# Mutating a nanobody against ribosome-binding factor A

The nanobody covered a surface of Bacteroidota ribosome-binding factor A made of an exposed β-strand edge, a helical stretch near the N-terminus and another near the C-terminus. All structures and binding outcomes here came from computation, and none was checked by experiment.

Target sequence: MESRRQQKVASLLKDSMATYFMKKHGDFLGNRVLVSILSVSVTPDMGFARFYVSFLPDKEKQAMVDALNANVRKIRADIAKDLRHALRVIPVIEFYLDDSIAHASHMEELFKKLREEGEL

Starting nanobody: DVQLVESGGGLVQAGGSLGLSCAASGTISNYLMVGWYRQAPGKQREMVATSIEGRPPIYADSAKGRFTISRDNAKNTVYLQMNSLKPEDTAVYYCNYLTLYSIVLLLFYWGQGTQVTVSS

Predicted starting complex, target first:
Amino acid sequence: MESRRQQKVASLLKDSMATYFMKKHGDFLGNRVLVSILSVSVTPDMGFARFYVSFLPDKEKQAMVDALNANVRKIRADIAKDLRHALRVIPVIEFYLDDSIAHASHMEELFKKLREEGEL
Amino acid sequence: DVQLVESGGGLVQAGGSLGLSCAASGTISNYLMVGWYRQAPGKQREMVATSIEGRPPIYADSAKGRFTISRDNAKNTVYLQMNSLKPEDTAVYYCNYLTLYSIVLLLFYWGQGTQVTVSS
């Protein structure tokens, strides 16, 4: 059960990360990979913020999450600039794979739709 | 900042009906998929019903024929009508919105959940 403050920090980080990826996604992952941010959690001591992500196609999923973590110091530094007025200390950021829903039928139907419409 | 608020949960006897709603507030744009998940104590969160723009609704096998998802885009609200409820439907029900933030990024948004308890 996360505290109110943990939830607020997670929300701020998620929003900032989404904006960052919109601008910088090609630097880390290439144009043909769709990333999902499923959730963000912050540890009770506010030391870590854990981003749970999945990828499509997922063939190279471990390499892709490793690429995000290899660049995480830069990502955190850039996010810290965005959040300096809202947070005094930015948690250490970590990326984890979460493919618990990546192959679910409803996600496959969504991906089929996106391909048919030329969004992927 | 996006906030999802579920309502309509409660205690109901087996065979009864219950309607859930989920209102989105804050800035959310270009959402592709809305749905309902549930989580019983000690179990993983599972999809119950999903509405994908331009596609027929998708239901878990346990929900087919009993549950109906619908949405009111003008009110930014998604609904789950649950009929013929069984004790095994007891869970916290979460709404979920999924947006295509960019051509390479999906964001999942989750509500705080509403408790549904079905007594025998």

Residues are numbered sequentially along each chain, not by an antibody convention. At the start, the binder's CDR3 paired backbone to backbone with target V35 and I37, while its side chains reached target A18, F21 and M22. CDR1, CDR2 and nearby framework residues lay against the C-terminal helix around target H106 and L110. Each mutant was made from, and compared with, the best design so far, called the incumbent.

## 1. I52V and R55H

These two CDR2 mutations brought a large predicted loss. Binder I52 had packed against target E109, L110 and K113, and binder R55 had formed salt bridges with E109 and E116. Valine is shorter and histidine mostly uncharged, so either could have loosened the hold on this helix. No reliable pose emerged, and the starting design remained the incumbent.

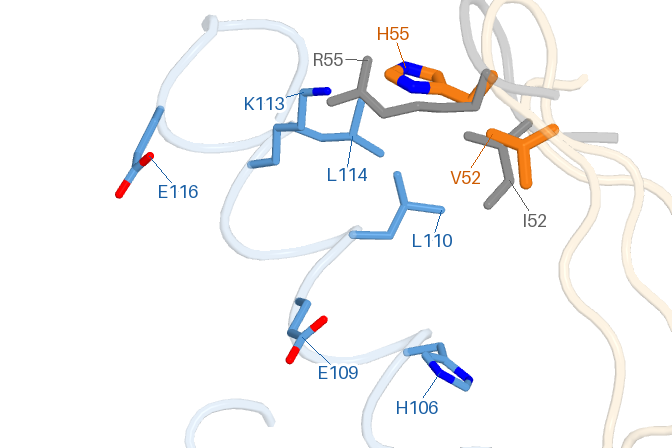
I52V and R55H near target E109, L110, K113 and E116, with old side chains gray, new ones orange and target residues blue. Here and below, any dashes link polar atoms that lie close in one sampled model; a bond that most other predictions lack is treated as absent in the text.

## 2. I103E and F108W

This CDR3 pair was predicted to strengthen binding and became the incumbent. Binder position 103 only grazed the target before and after. W108 kept the phenylalanine's backbone hydrogen bonds and its packing on target L38, I101 and M107, and added a hydrogen bond to S36. The indole NH, a donor that phenylalanine lacks, offered a plausible explanation, although neither mutation was tested alone.

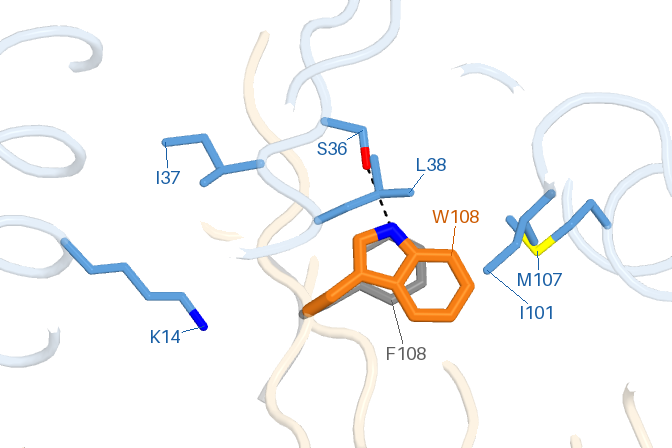
F108W among target S36, I37, L38, I101 and M107.

## 3. L105V and L107W

Predicted affinity decreased sharply with these CDR3 mutations. Binder L105 had contacted target A18, F21, V35 and I37, and binder L107 had contacted K14, A18 and I37. Both leucines thus sat where helix met strand. Shrinking one while enlarging the other may have spoiled the fit, but without a dependable pose their effects could not be separated.

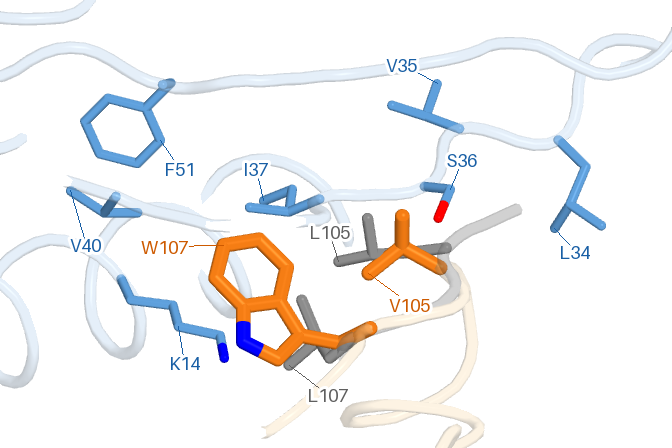
L105V and L107W laid onto the earlier design's pose, near target K14, V35 and I37.

## 4. L105V and W108D

This combination was computed to be highly unfavorable. No credible pose was found. Besides shortening binder L105, it replaced the ring lying against target L38, I101 and M107 with a small carboxylate. Burying a charge among nonpolar side chains is costly, which made W108D the likelier cause.

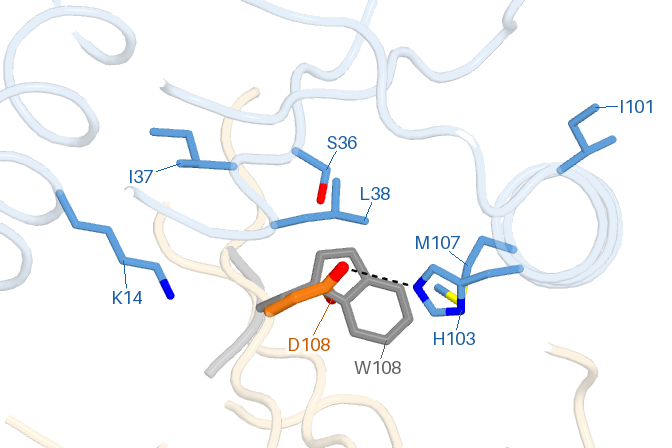
W108D near target S36, L38, I101 and M107.

## 5. L32Y, E53Q and L107Y

These mutations, one in each CDR, were predicted to weaken binding greatly. Binder L32 had rested on target L110 and L114, whereas binder E53 had only brushed K113. Tyrosines at 32 and 107 put larger, more polar rings where leucines had packed. Either might have fitted poorly, but the model gave no trustworthy pose to inspect.

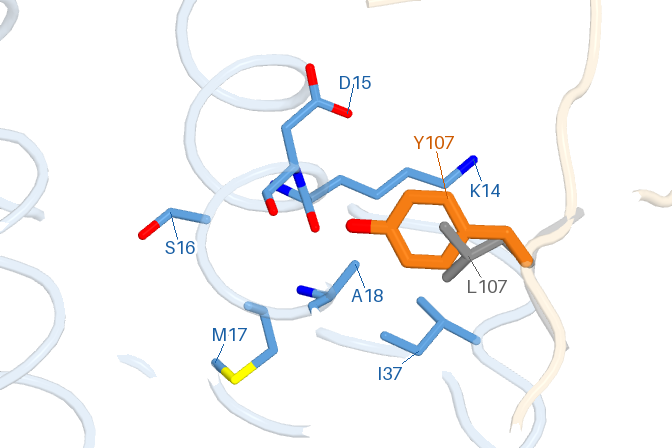
L107Y laid onto the earlier design's pose, near target K14, D15, A18 and I37.

## 6. E103P, V104G and L105V

Three adjacent CDR3 mutations gave a predicted gain, and this mutant became the incumbent. Binder P103 lightly touched target E119 and L120. G104 lost the valine's packing on target H25 but kept its backbone hydrogen bond with V35 and added one with E119. V105 still contacted target A18, F21 and V35, though no longer I37. Nearby, binder Y101 and S102 gained packing on target T19 and M22, respectively.

Proline restricts the backbone and glycine frees it, so together they may have reshaped the turn, though no single mutation could be credited. L105V was evidently tolerated here, suggesting that its partners drove the losses in mutants 3 and 4.

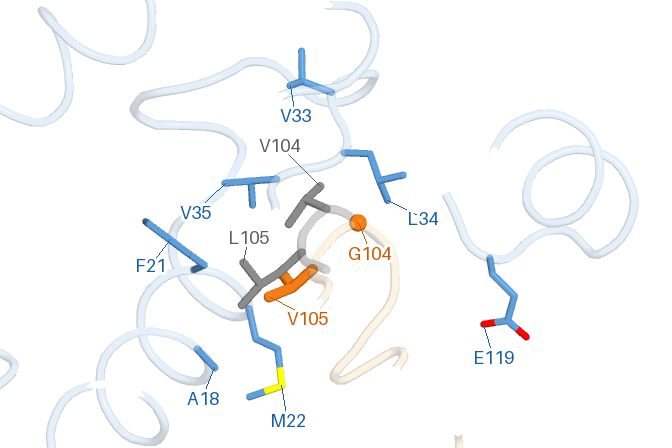
V104G and L105V near target A18, F21, V35 and E119.

## 7. L107W

On its own, L107W produced a large predicted loss. Binder L107 had nestled among target K14, A18 and I37, and with tryptophan no convincing pose formed. The space between helix and strand seemed too tight for an indole.

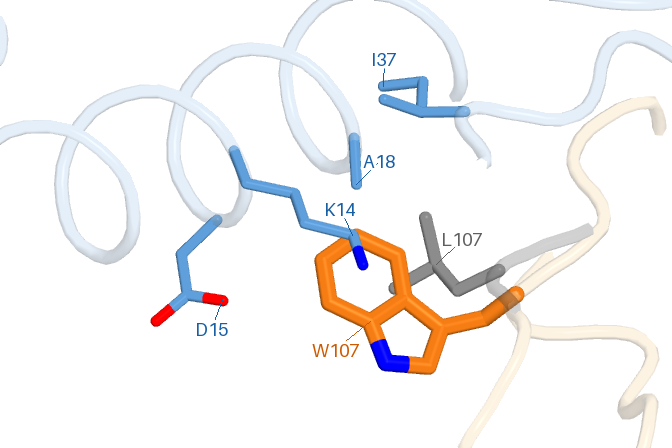
L107W beside target K14, D15, A18 and I37.

## 8. E53S, I58Y and L107W

Predicted affinity fell steeply for this triple mutant. In CDR2, binder E53 had made a backbone hydrogen bond to target K113, and binder I58 had packed on H106. The pose became uncertain, but L107W alone had already caused that, so little could be learned about the CDR2 mutations.

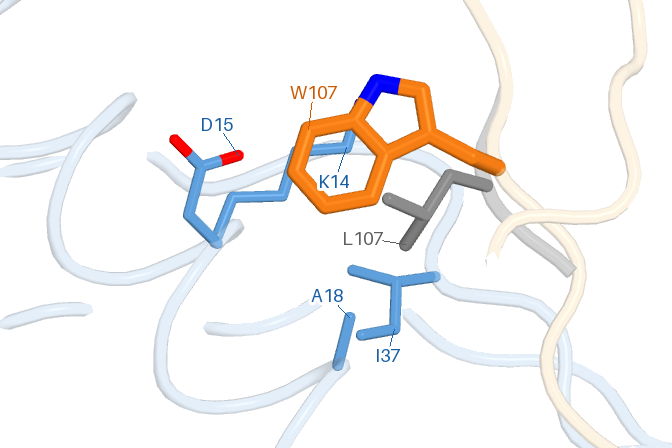
L107W with target K14, D15, A18 and I37.

## 9. I52L

Predicted affinity increased with this CDR2 mutation, which was carried forward in the new incumbent. Binder L52 kept contact with target E109 and L110 and exchanged K113 for H106. Binder T50 and the backbone of P56 gained hydrogen bonds to H106, and binder I58 gained packing on target S105. Leucine has the same volume as isoleucine but branches farther from the backbone, a shape that apparently let CDR2 settle around the histidine.

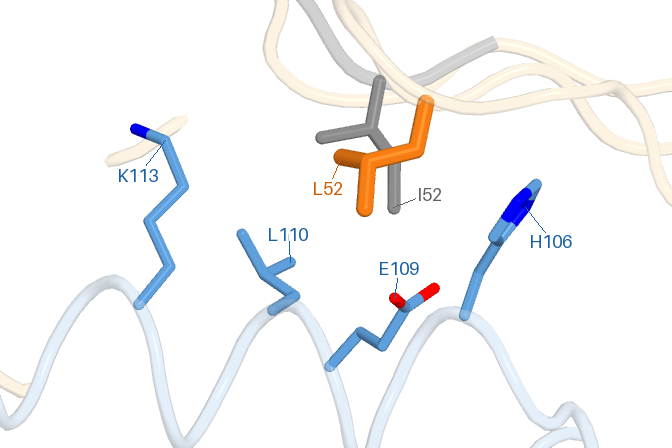
I52L against target H106, E109, L110 and K113.

## 10. L32G and L107W

This pair was computed to be strongly unfavorable. Glycine removed the CDR1 side chain that had covered target L110 and L114, and no reliable pose remained. Any cost of that removal was masked by the tryptophan at binder position 107.

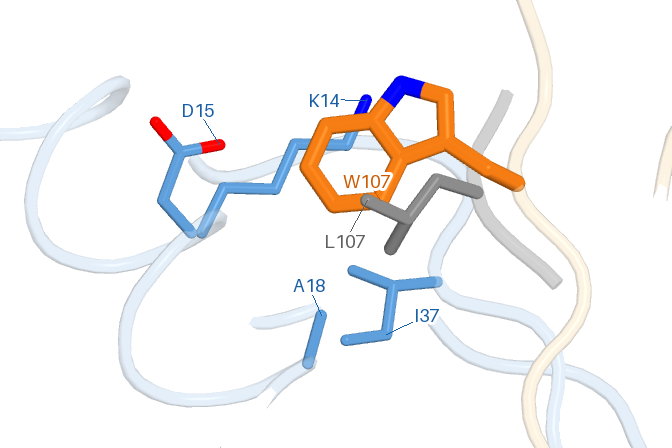
L107W near target K14, D15, A18 and I37.

## 11. L107W

Tested alone in the L52 incumbent, L107W was predicted to weaken binding severely. Again the model could not place the binder with confidence. The new CDR2 contacts apparently could not offset disturbing the leucine's fit against target K14, A18 and I37.

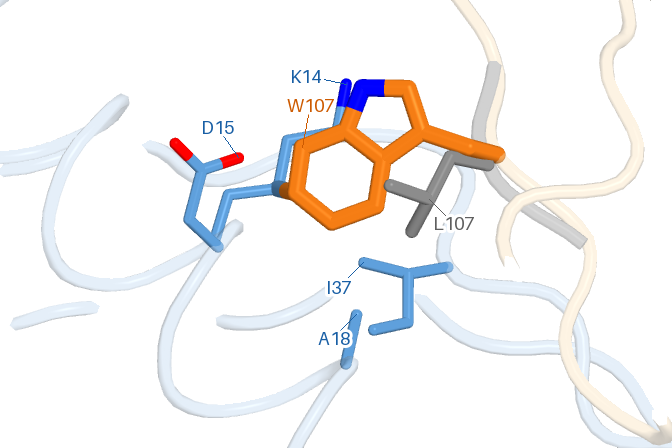
L107W and the surrounding target residues K14, D15, A18 and I37.

## 12. L52F and G104D

Together these gave a predicted loss, so the incumbent stood. Binder F52 touched only target L110, giving up H106 and E109, and the hydrogen bond from binder T50 to H106 disappeared. Binder D104 packed on target H25 and kept the backbone bond with V35 but lost the one with E119. Each mutation undid contacts that had accompanied an earlier gain, so either could have contributed.

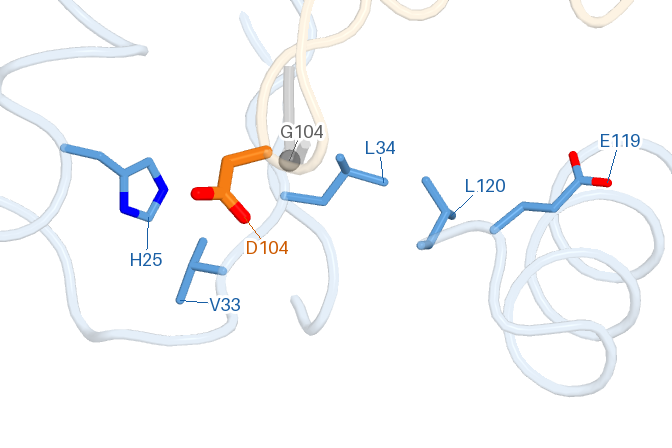
G104D near target H25, V33, L34 and E119.

## 13. R55Y

This CDR2 mutation left predicted affinity essentially unchanged and was not kept. Binder Y55 still packed on target E109 but could not form the arginine's salt bridge. That ion pair seemed to add little, as is common where water competes for charges.

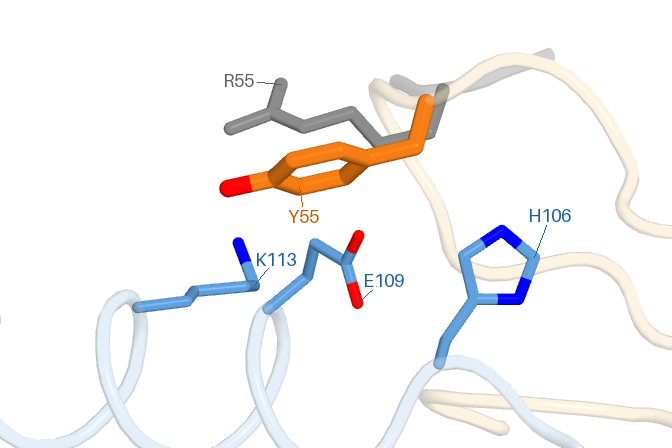
R55Y near target H106, E109 and K113.

## 14. R55Y and L107W

The result was a large predicted loss, attributable mainly to L107W because R55Y alone had been neutral. This time a pose was available. Binder W107 contacted target K14, D15 and A18 but no longer I37. Binder L98 also lost target M107 and L110, and binder Y101 lost its packing on T19. The ring appeared to shift from the strand toward the helix, unsettling other parts of CDR3.

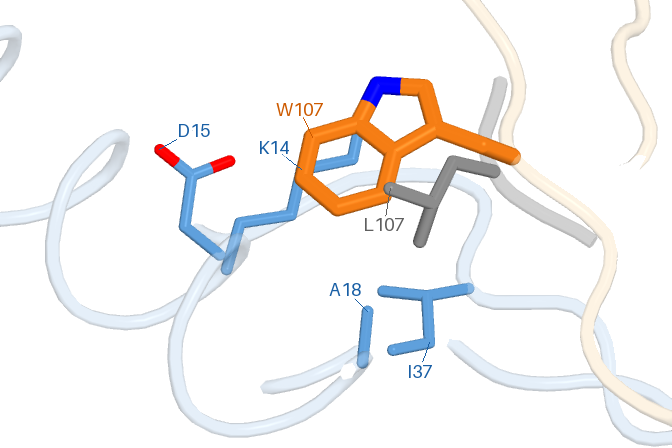
L107W alongside target K14, D15, A18 and I37.

## 15. L32G, L52I and L107W

Predicted affinity dropped markedly with this trio. It removed binder L32's packing on target L110 and L114, reversed the favorable mutation at 52, and put the bulky ring at 107. No dependable pose emerged, and L107W was enough to account for that.

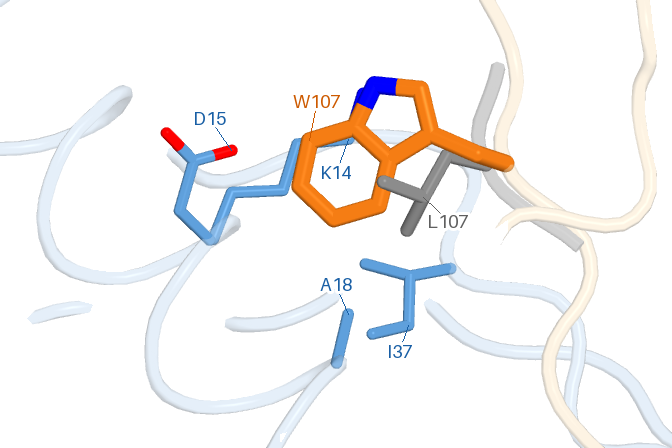
L107W next to target K14, D15, A18 and I37.

## 16. Y101K

This CDR3 mutation was computed to be unfavorable. Binder Y101 had lain across target A18, T19 and M22 and hydrogen-bonded to T19, whereas lysine kept only A18. Binder L98 also lost contact with target M107 and L110. A thin, flexible chain was probably a poor substitute for a broad ring on this helical face.

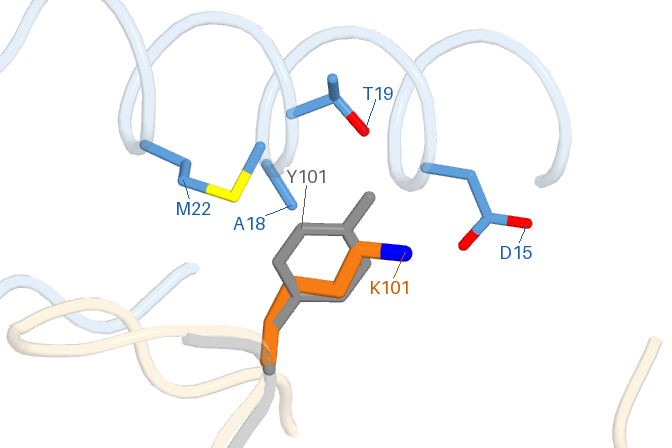
Y101K near target D15, A18, T19 and M22.

## 17. L52I and Y101K

The pair was predicted to weaken binding and was not kept. Binder K101 reached target A18 and M22 but still missed T19. Binder I52 traded target H106 for K113, and the hydrogen bonds from binder T50 and P56 to H106 vanished, although binder Y37 gained one. Both changes matched what the single mutations had suggested.

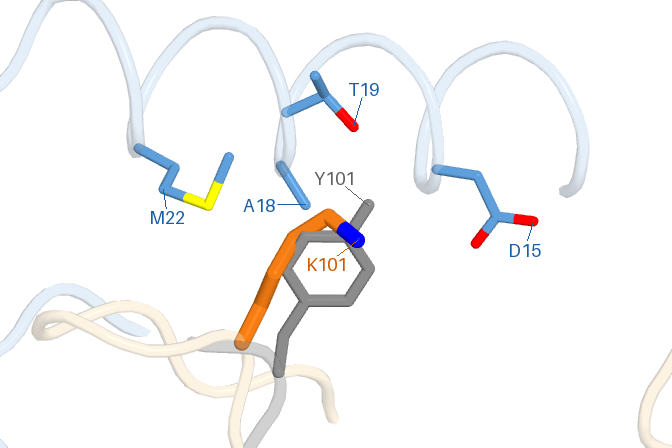
Y101K beside target D15, A18, T19 and M22.

## What this target wants from a binder

The best design was mutant 9, which carried I52L, I103P, V104G, L105V and F108W. Its modelled interface was confident, and its predicted binding was far stronger than that of the starting nanobody.

Final nanobody: DVQLVESGGGLVQAGGSLGLSCAASGTISNYLMVGWYRQAPGKQREMVATSLEGRPPIYADSAKGRFTISRDNAKNTVYLQMNSLKPEDTAVYYCNYLTLYSPGVLLWYWGQGTQVTVSS

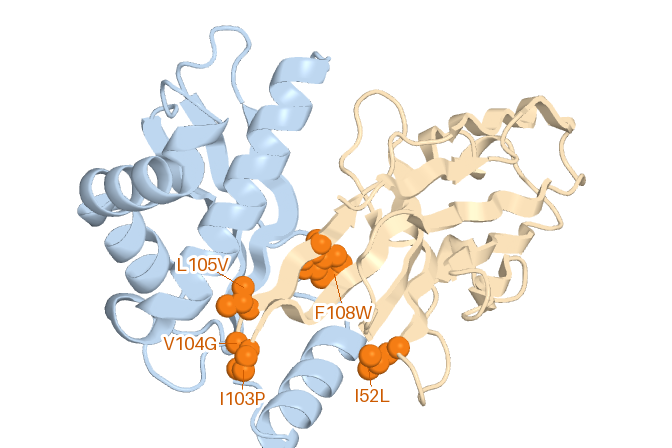
The final complex, with the target pale blue, the binder pale orange and side chains that differ from the start as orange spheres.

The predictions favored a CDR3 that paired with target V35 and I37 through the backbone of binder positions 104, 106 and 108. Along that stretch they favored proline, glycine and valine together at 103–105, leucine at 107 against target K14, A18 and I37, and tryptophan at 108, where it could pack on L38, I101 and M107 while hydrogen-bonding to S36. Tyrosine at binder position 101 suited target A18, T19 and M22. On the C-terminal helix, leucine at binder position 52 was preferred to isoleucine, with hydrogen bonds to target H106 around it, while position 55 accepted arginine or tyrosine.

The clearest thing to avoid was a large ring at binder position 107, since every mutant with one suffered a large predicted loss. Lysine at 101 was also disfavored. Aspartate at 104 or 108 and phenylalanine at 52 looked unpromising, though they were tested only alongside other mutations.